The target is a lipid/polyisoprenoid-binding YceI-like domain-containing protein from Pseudomonadota.

Target sequence: MAGFSGKWDMVTKSPMGAQSSTLDLQESGGSITGSTTSPMVGTLTLENGKASGRSATWTVKMTVPMPLTLDAQVTLDSDDTFAGTVKAGAFGSWPVTGKRAS

Starting antibody Fv, heavy (H:) and light (L:) chains each numbered sequentially: VH: EVQLVESGGGLVQPGGSLRLSCVASGLTFGNQVVSWVRQAPGKGLEWVSAIFGSRSITYYSDSVKGRFTISRDSSMNTLYLQMDSLRVEDTAVYFCARAMELKTSDGDLAGFVIEYWGQGTLVTVSS VL: QSVVTQPPSVSAAPGQKVTISCSGGSFNFENAPVSWYQQLPGTAPKLLIYDNSQRPSGIPDRFSGSKSGTSATLDITGLQTGDEADYYCGTFEFSRMRLVFGGGTKLTVL

Here is the predicted structure of the unmutated complex.
Amino acid sequence: MAGFSGKWDMVTKSPMGAQSSTLDLQESGGSITGSTTSPMVGTLTLENGKASGRSATWTVKMTVPMPLTLDAQVTLDSDDTFAGTVKAGAFGSWPVTGKRAS
Amino acid sequence: EVQLVESGGGLVQPGGSLRLSCVASGLTFGNQVVSWVRQAPGKGLEWVSAIFGSRSITYYSDSVKGRFTISRDSSMNTLYLQMDSLRVEDTAVYFCARAMELKTSDGDLAGFVIEYWGQGTLVTVSS
Amino acid sequence: QSVVTQPPSVSAAPGQKVTISCSGGSFNFENAPVSWYQQLPGTAPKLLIYDNSQRPSGIPDRFSGSKSGTSATLDITGLQTGDEADYYCGTFEFSRMRLVFGGGTKLTVL
């Protein structure tokens, strides 16, 4: 099962340092649904998730510690890795990487 | 009338402790972003610490992290700064502040601005 | 290492105009809103300008702010002797979740 479905370990290289989170994604019909979990923010549901070919986008709206819209855009490097960026509201875009979890 | 009134400053020896208080009237600290900013004699403004939101998430400047503790008591409409292991370079006027969130049209955080300042309380750390 | 830089002093005669600059260095300053604070001698700072160019109620329009790229400016026209003060720009550094101030500019009205 290639594509984005499954569980992922994601690292965001923010200006505040590396931030780890987990993803639980389901890809179906060009749509992506699921959630992301991190110690700082807890579990948030993905919005507007879309997949096309080897690329995907999704949105996460966090409210803690502050209100920010996080827009991810990633591309599969392999069946088990992806790379891309996360745009954090007005504060810029930051690199992300993902590795499929076991 | 909005007022922020600091107290608790004074003369203390290096290694000592002080607790600053700031009482608000005409506004509530509630869920607002609240902060301490200091100004050493003849120097500029230096941010010290802030509490963000109702969950009391705290941040500190590197110069005070591990030595200072910010807190608030919403029932008393009061902001505190516990200062431990004081150093000579902590000598400053300490201002209580309440910040306003700046947001984009989408409701995302864009930044903060200090809307209200207290008049300050002087802390002198000297042997 | 100053994150935000201001000239240490400026001066001009009454009735003239001054411009005080504020420039960022090592963080995403170009996307961060800038505020300006006036500190009269012996007093607490007071908010003059927020969100780059907005004036709070009670601030006369001879104080104006603007921002372009990595630089922000405060313009003061029709200078009065009561404008002698220290002026600070301020912004928010997301990477450290902190408020940041420039080093301040002393305005002298001759």

Every structure and outcome here is a computed prediction, and none has been confirmed by experiment.

## Variant 1: L:F94

Problem. The starting design is the incumbent, the best so far. What follows from F to Y at position L:94, in CDR-L3?

Solution. Predicted binding is weaker. Tyrosine adds a polar hydroxyl to the ring, but neither antibody is placed reliably on the target, so the comparison is tentative and no contact explains it.

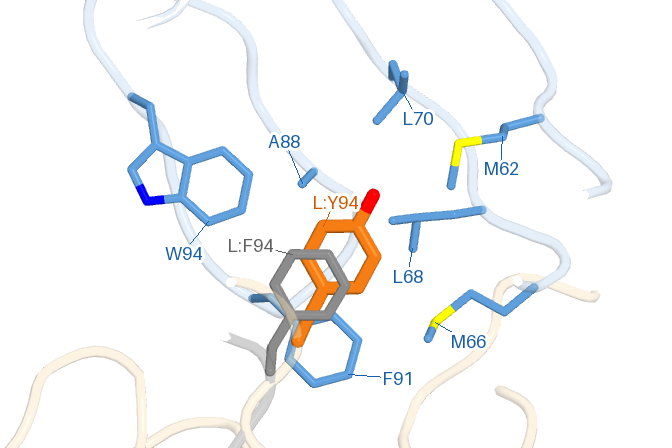
F to Y at L:94, with the old side chain gray, the new one orange and target residues, including M66, L68, F91 and W94, blue. Dashes in these pictures mark polar contacts in a single prediction; some don't hold up in repeat predictions, and the text doesn't count them.

## Variant 2: H:I57

Problem. Does I to V at position H:57, in CDR-H2, matter?

Solution. Computed binding hardly moves, and the incumbent stays. Valine keeps the branched, nonpolar character with one carbon fewer. The docking is uncertain with either residue.

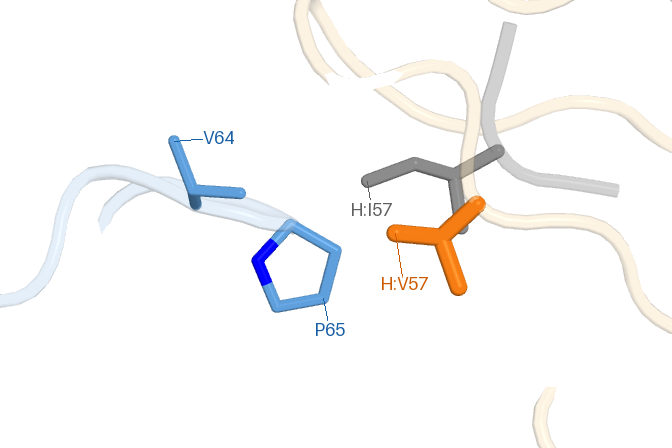
I to V at H:57, with target V64 and P65.

## Variant 3: H:F52, H:D108, L:F94

Problem. What comes of combining F to Y at position H:52 (CDR-H2), D to E at H:108 (CDR-H3) and F to Y at L:94?

Solution. Computed binding goes down, again without a trustworthy pose. Two rings gain hydroxyls and an acid grows longer. The L:94 replacement was unfavorable alone, so we learn little about the other two.

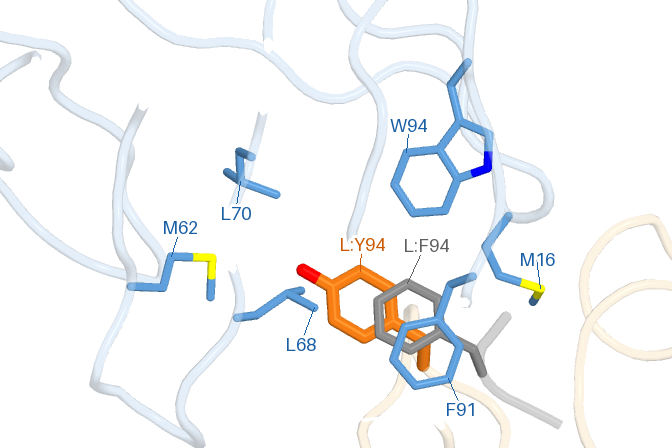
F to Y at L:94, with target residues including M16, L68, F91 and W94.

## Variant 4: H:R55

Problem. How does R to K at position H:55, in CDR-H2, fare?

Solution. Predicted binding is about the same. Both side chains are long and positively charged, though with the complex still unsettled this is thin evidence that they are interchangeable.

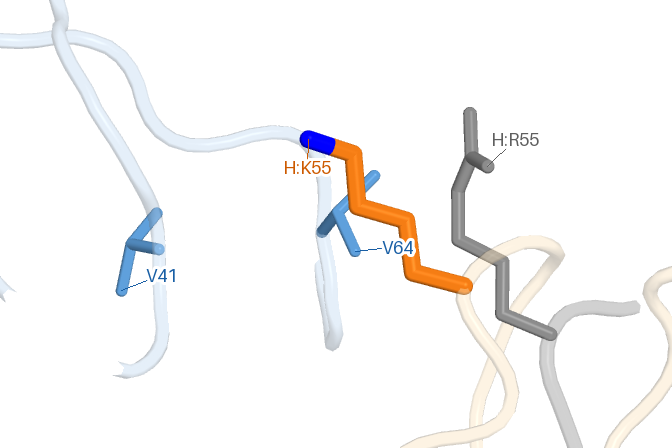
R to K at H:55, with target V41 and V64.

## Variant 5: H:A110

Problem. What does A to G at position H:110, in CDR-H3, do?

Solution. It weakens predicted binding. Glycine removes the side chain and frees the backbone, which might loosen the loop, but there is no dependable pose to check that against.

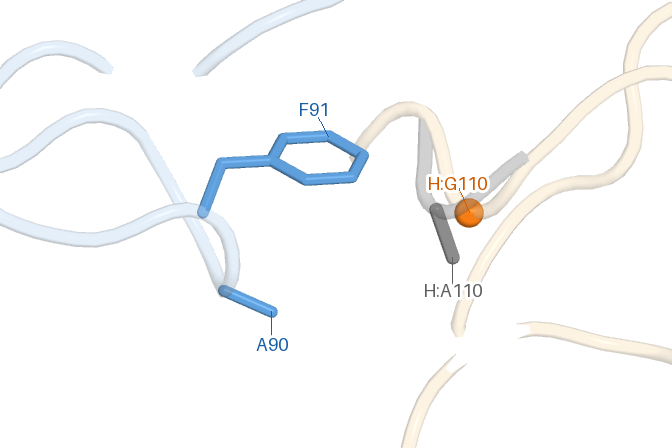
A to G at H:110, with target A90 and F91.

## Variant 6: L:N52

Problem. In CDR-L2, what is the effect of N to S at position L:52?

Solution. Computed binding is essentially unchanged. One small polar residue replaces another, and the antibody's placement remains doubtful.

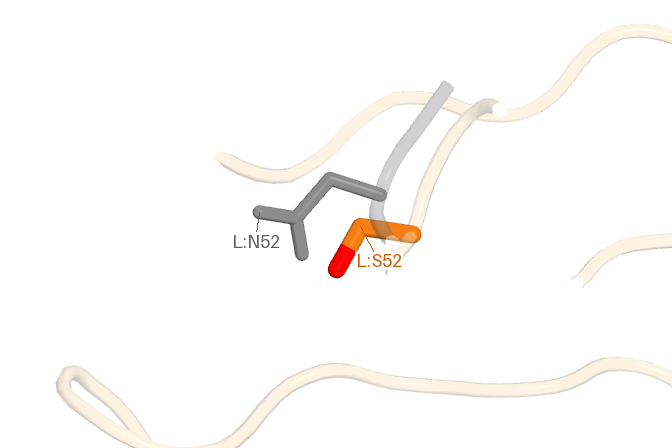
N to S at L:52, with no target residue near enough to draw.

## Variant 7: H:I57, H:D108, L:F92

Problem. Take I to W at position H:57, D to I at H:108 and F to I at L:92, in CDR-L3. Which way does the prediction move?

Solution. Computed binding goes down. The variant adds bulk, removes a charge and gives up a ring all at once, and without credible contacts we cannot separate the effects.

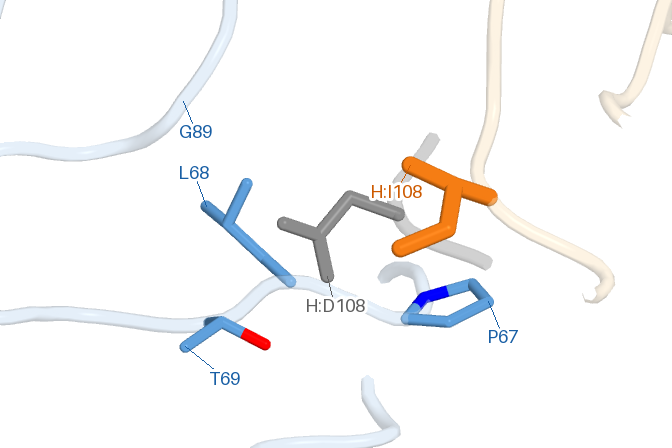
D to I at H:108, with target P67, L68, T69 and G89.

## Variant 8: H:I57, L:F94, L:S95

Problem. What about I to T at position H:57, with F to Q at L:94 and S to T at L:95?

Solution. Predicted binding comes out weaker. Two nonpolar side chains turn polar, which could cost hydrophobic contact, but the pose is too uncertain to show it.

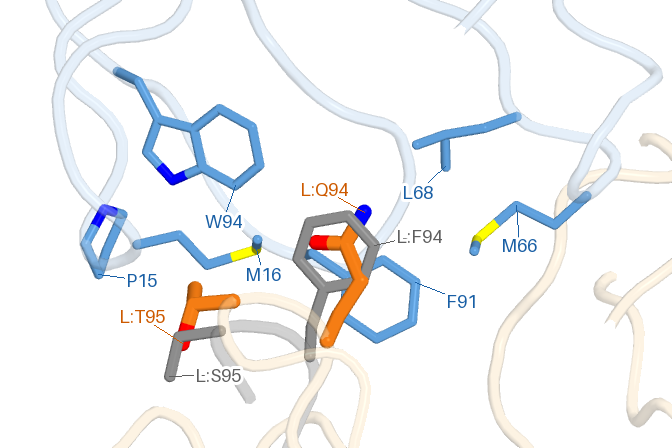
F to Q at L:94 and S to T at L:95, with target P15, M16, M66, L68, F91 and W94.

## Variant 9: H:E101, H:G111, L:F94

Problem. CDR-H3 receives E to D at position H:101 and G to D at H:111, alongside F to Y at L:94. What results?

Solution. Computed binding falls, and the docking stays unresolved. One acid is shortened and another added, yet the tyrosine alone could account for the decline. The starting design remains the incumbent.

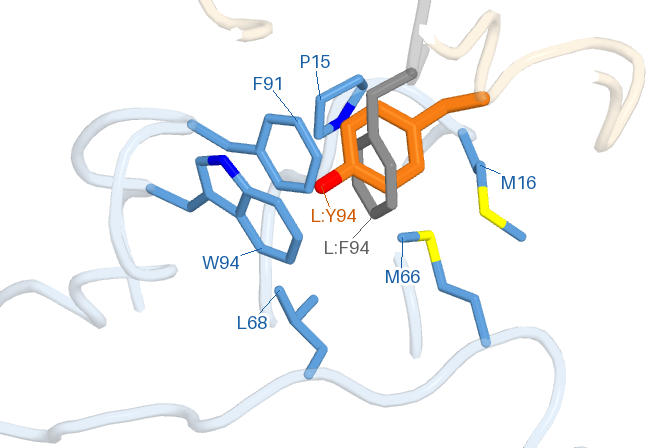
F to Y at L:94, with target P15, M16, M66, L68, F91 and W94.

## Variant 10: H:A110

Problem. What happens with A to S at position H:110?

Solution. Predicted binding is far stronger, and this variant becomes the incumbent. For the first time the antibody settles into a credible pose. H:S110 only grazes target A90 and F91, too little to explain so large a gain. Since glycine here was unfavorable, one possibility is that a small side chain with a hydroxyl helps shape CDR-H3.

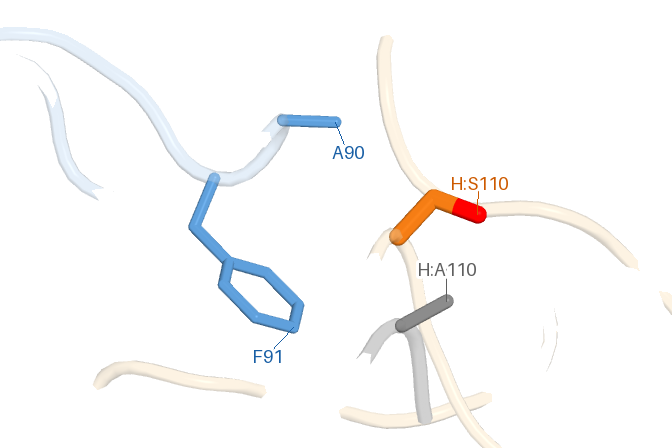
A to S at H:110, with target A90 and F91.

## Variant 11: H:Y59, H:L109, H:F112

Problem. With H:S110 in place, how do Y to R at position H:59 (CDR-H2), L to Q at H:109 and F to A at H:112 (both CDR-H3) fare together?

Solution. Computed binding drops sharply, and the pose becomes unreliable. In the incumbent, H:Y59 rests against target P65 and H:F112 against target M66. H:L109 lies on target M66, L68 and F91 and makes a backbone-to-backbone hydrogen bond with target A90. Stripping so much nonpolar surface from a greasy patch plausibly does the damage, but no single replacement can be blamed.

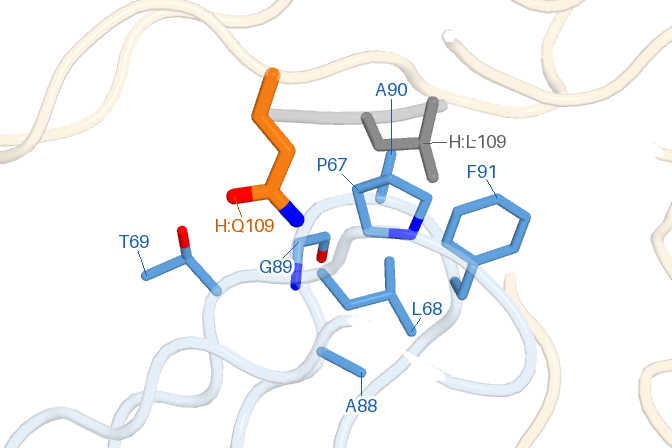
L to Q at H:109, with target residues including P67, L68, A90 and F91.

## Variant 12: L:F94

Problem. What is the effect of F to A at position L:94?

Solution. Predicted binding is weaker. The phenylalanine nestles among target P15, M16, M66, L68, F91 and W94, whereas alanine reaches only F91. The pose shifts: H:I57 leaves target V64, H:Y59 leaves target P65, and H:D108 trades its salt bridge with target K87 for contact with target L68 and hydrogen bonds to target T69. These gains apparently cannot make up for taking the ring out of a hydrophobic pocket.

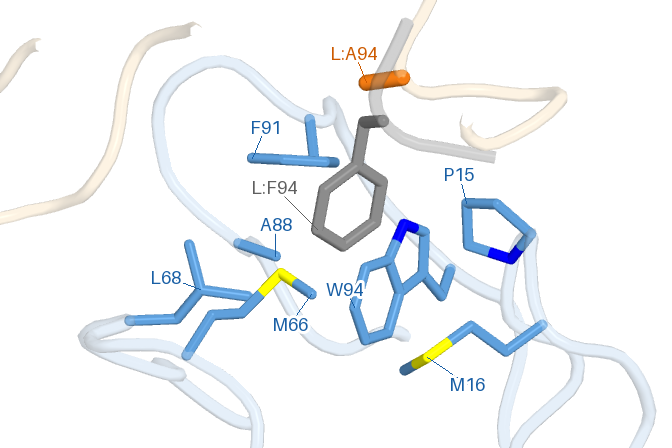
F to A at L:94, with target residues including P15, M16, M66, L68, F91 and W94.

## Variant 13: H:I57

Problem. I to V at position H:57 returns, now alongside H:S110. What does it do here?

Solution. Computed binding goes up, making this the incumbent. Isoleucine touches target V64 and P65, and valine keeps only V64, so the contacts do not explain the gain. The same replacement was neutral in the poorly docked starting design, which suggests that its value depends on the background.

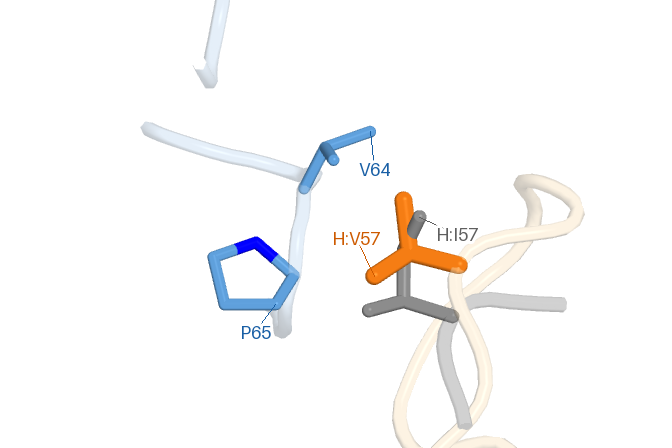
I to V at H:57, with target V64 and P65.

## Variant 14: L:F92

Problem. What does F to I at position L:92 do by itself?

Solution. Predicted binding is much weaker, and the antibody no longer docks convincingly. L:F92 lies against target M66 and F91. Isoleucine is also hydrophobic, so the loss probably concerns shape and reach: a flat ring suits methionine and aromatic neighbors in a way a shorter, branched chain may not.

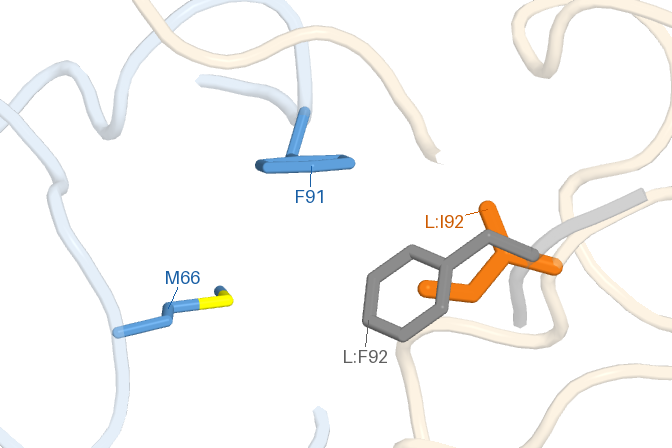
F to I at L:92, with the variant laid onto the earlier design's pose beside target M66 and F91.

## Variant 15: H:G53

Problem. How does CDR-H2 respond to G to A at position H:53?

Solution. Computed binding declines. The glycine's backbone forms a hydrogen bond with the backbone of target P65. Alanine loses that bond and merely brushes target P65, M66 and P67. Its methyl group may hinder a close approach or restrict the loop's shape.

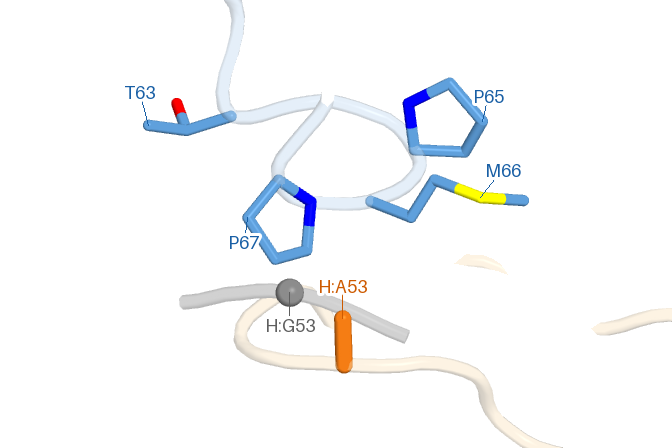
G to A at H:53, with target T63, P65, M66 and P67.

## Variant 16: H:K103, H:L109, H:F112

Problem. Consider K to R at position H:103, L to Q at H:109 and F to Y at H:112, all in CDR-H3. What is the net effect?

Solution. Predicted binding is stronger, and all three pass into the new incumbent. H:R103 leans on target P67, where lysine had no consistent partner. H:Q109 gives up the leucine's contacts with target L68 and F91 for one with M66, and its backbone hydrogen bond moves from target A90 to P67. H:Y112 lacks the phenylalanine's contact with target M66.

Elsewhere, H:F52 and H:V57 gain contact with target P65, while H:G53 loses its hydrogen bond there. H:D108 leaves target K87 and G89 and meets L68. The loop seems to find a better seat along target M66 to L68, though the credit belongs to the set. Glutamine at H:109 also appeared in variant 11, so its companions evidently matter.

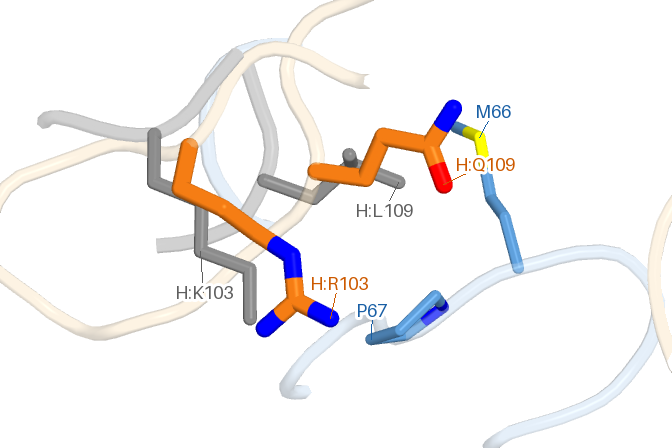
L to Q at H:109 and K to R at H:103, with the old binder laid onto the new pose beside target M66 and P67.

## Variant 17: H:F52

Problem. What follows from F to V at position H:52?

Solution. Computed binding goes down. The ring covers target P65 and M66, while valine scarcely reaches P65. H:V57 also slips off target P65, and a new contact between L:M97 and target M66 does not appear to compensate. Proline stacks well against aromatic rings, which may be what valine lacks.

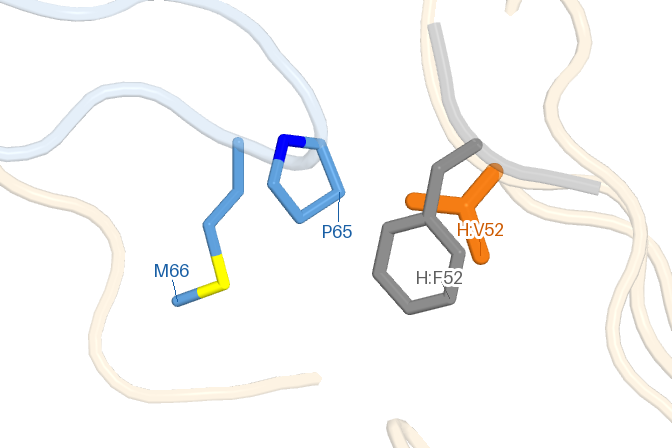
F to V at H:52, with target P65 and M66.

## Variant 18: L:F94

Problem. How does F to N at position L:94 compare with the incumbent?

Solution. Predicted binding is far weaker, with no reliable pose left. A small polar amide is a poor match for the ring's surroundings of target P15, M16, M66, L68, F91 and W94. Together with the alanine and the less certain tyrosine results, this suggests the pocket wants both bulk and a wholly nonpolar surface.

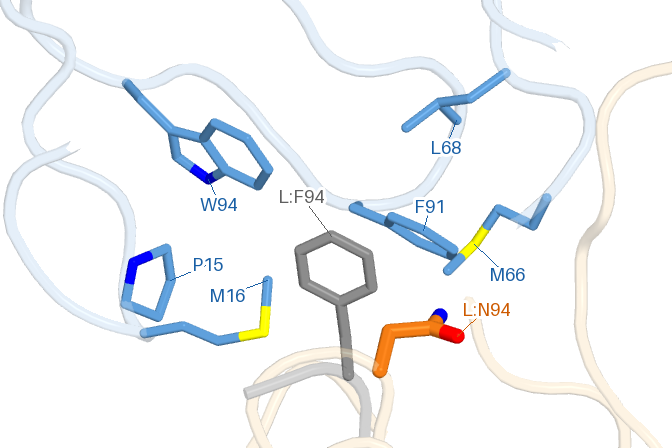
F to N at L:94, with target P15, M16, M66, L68, F91 and W94.

## What this target wants

The best design overall is variant 16, carrying H:V57, H:R103, H:Q109, H:S110 and H:Y112 with an unchanged light chain. Its predicted binding is far stronger than the start's, and its modelled interface is moderately confident.

Final sequence: VH: EVQLVESGGGLVQPGGSLRLSCVASGLTFGNQVVSWVRQAPGKGLEWVSAIFGSRSVTYYSDSVKGRFTISRDSSMNTLYLQMDSLRVEDTAVYFCARAMELRTSDGDQSGYVIEYWGQGTLVTVSS VL: QSVVTQPPSVSAAPGQKVTISCSGGSFNFENAPVSWYQQLPGTAPKLLIYDNSQRPSGIPDRFSGSKSGTSATLDITGLQTGDEADYYCGTFEFSRMRLVFGGGTKLTVL

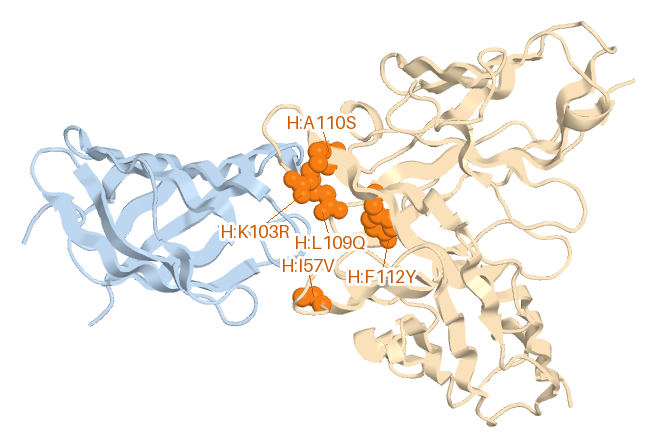
The whole final complex, with the target pale blue, the binder pale orange and side chains that differ from the start as orange spheres.

The predictions favor aromatic rings against a mostly nonpolar site. L:F94 fills the pocket between target loop residues P15, M16 and M66 and strand residues L68, F91 and W94, with L:F92 beside it on target M66 and F91. L:S95 and L:M97 add contacts with target P15 and M16, respectively.

Along the target loop from V64 to P67, they favor a ring at H:52 and the smaller valine at H:57, both meeting target P65, as does H:Y59. Glycine is preferred to alanine at H:53, though that was tested before the interface rearranged.

In CDR-H3, serine at H:110 brings the large predicted gain, for reasons its contacts leave open. H:R103, H:Q109 and H:Y112 are supported only as a group. Polar bonding comes from the H:Q109 backbone to target P67 and from H:D108 to target T69.

The predictions argue against shrinking the rings at H:52, L:92 or L:94, adding polarity at L:94, or removing nonpolar bulk from H:59, H:109 and H:112 all at once.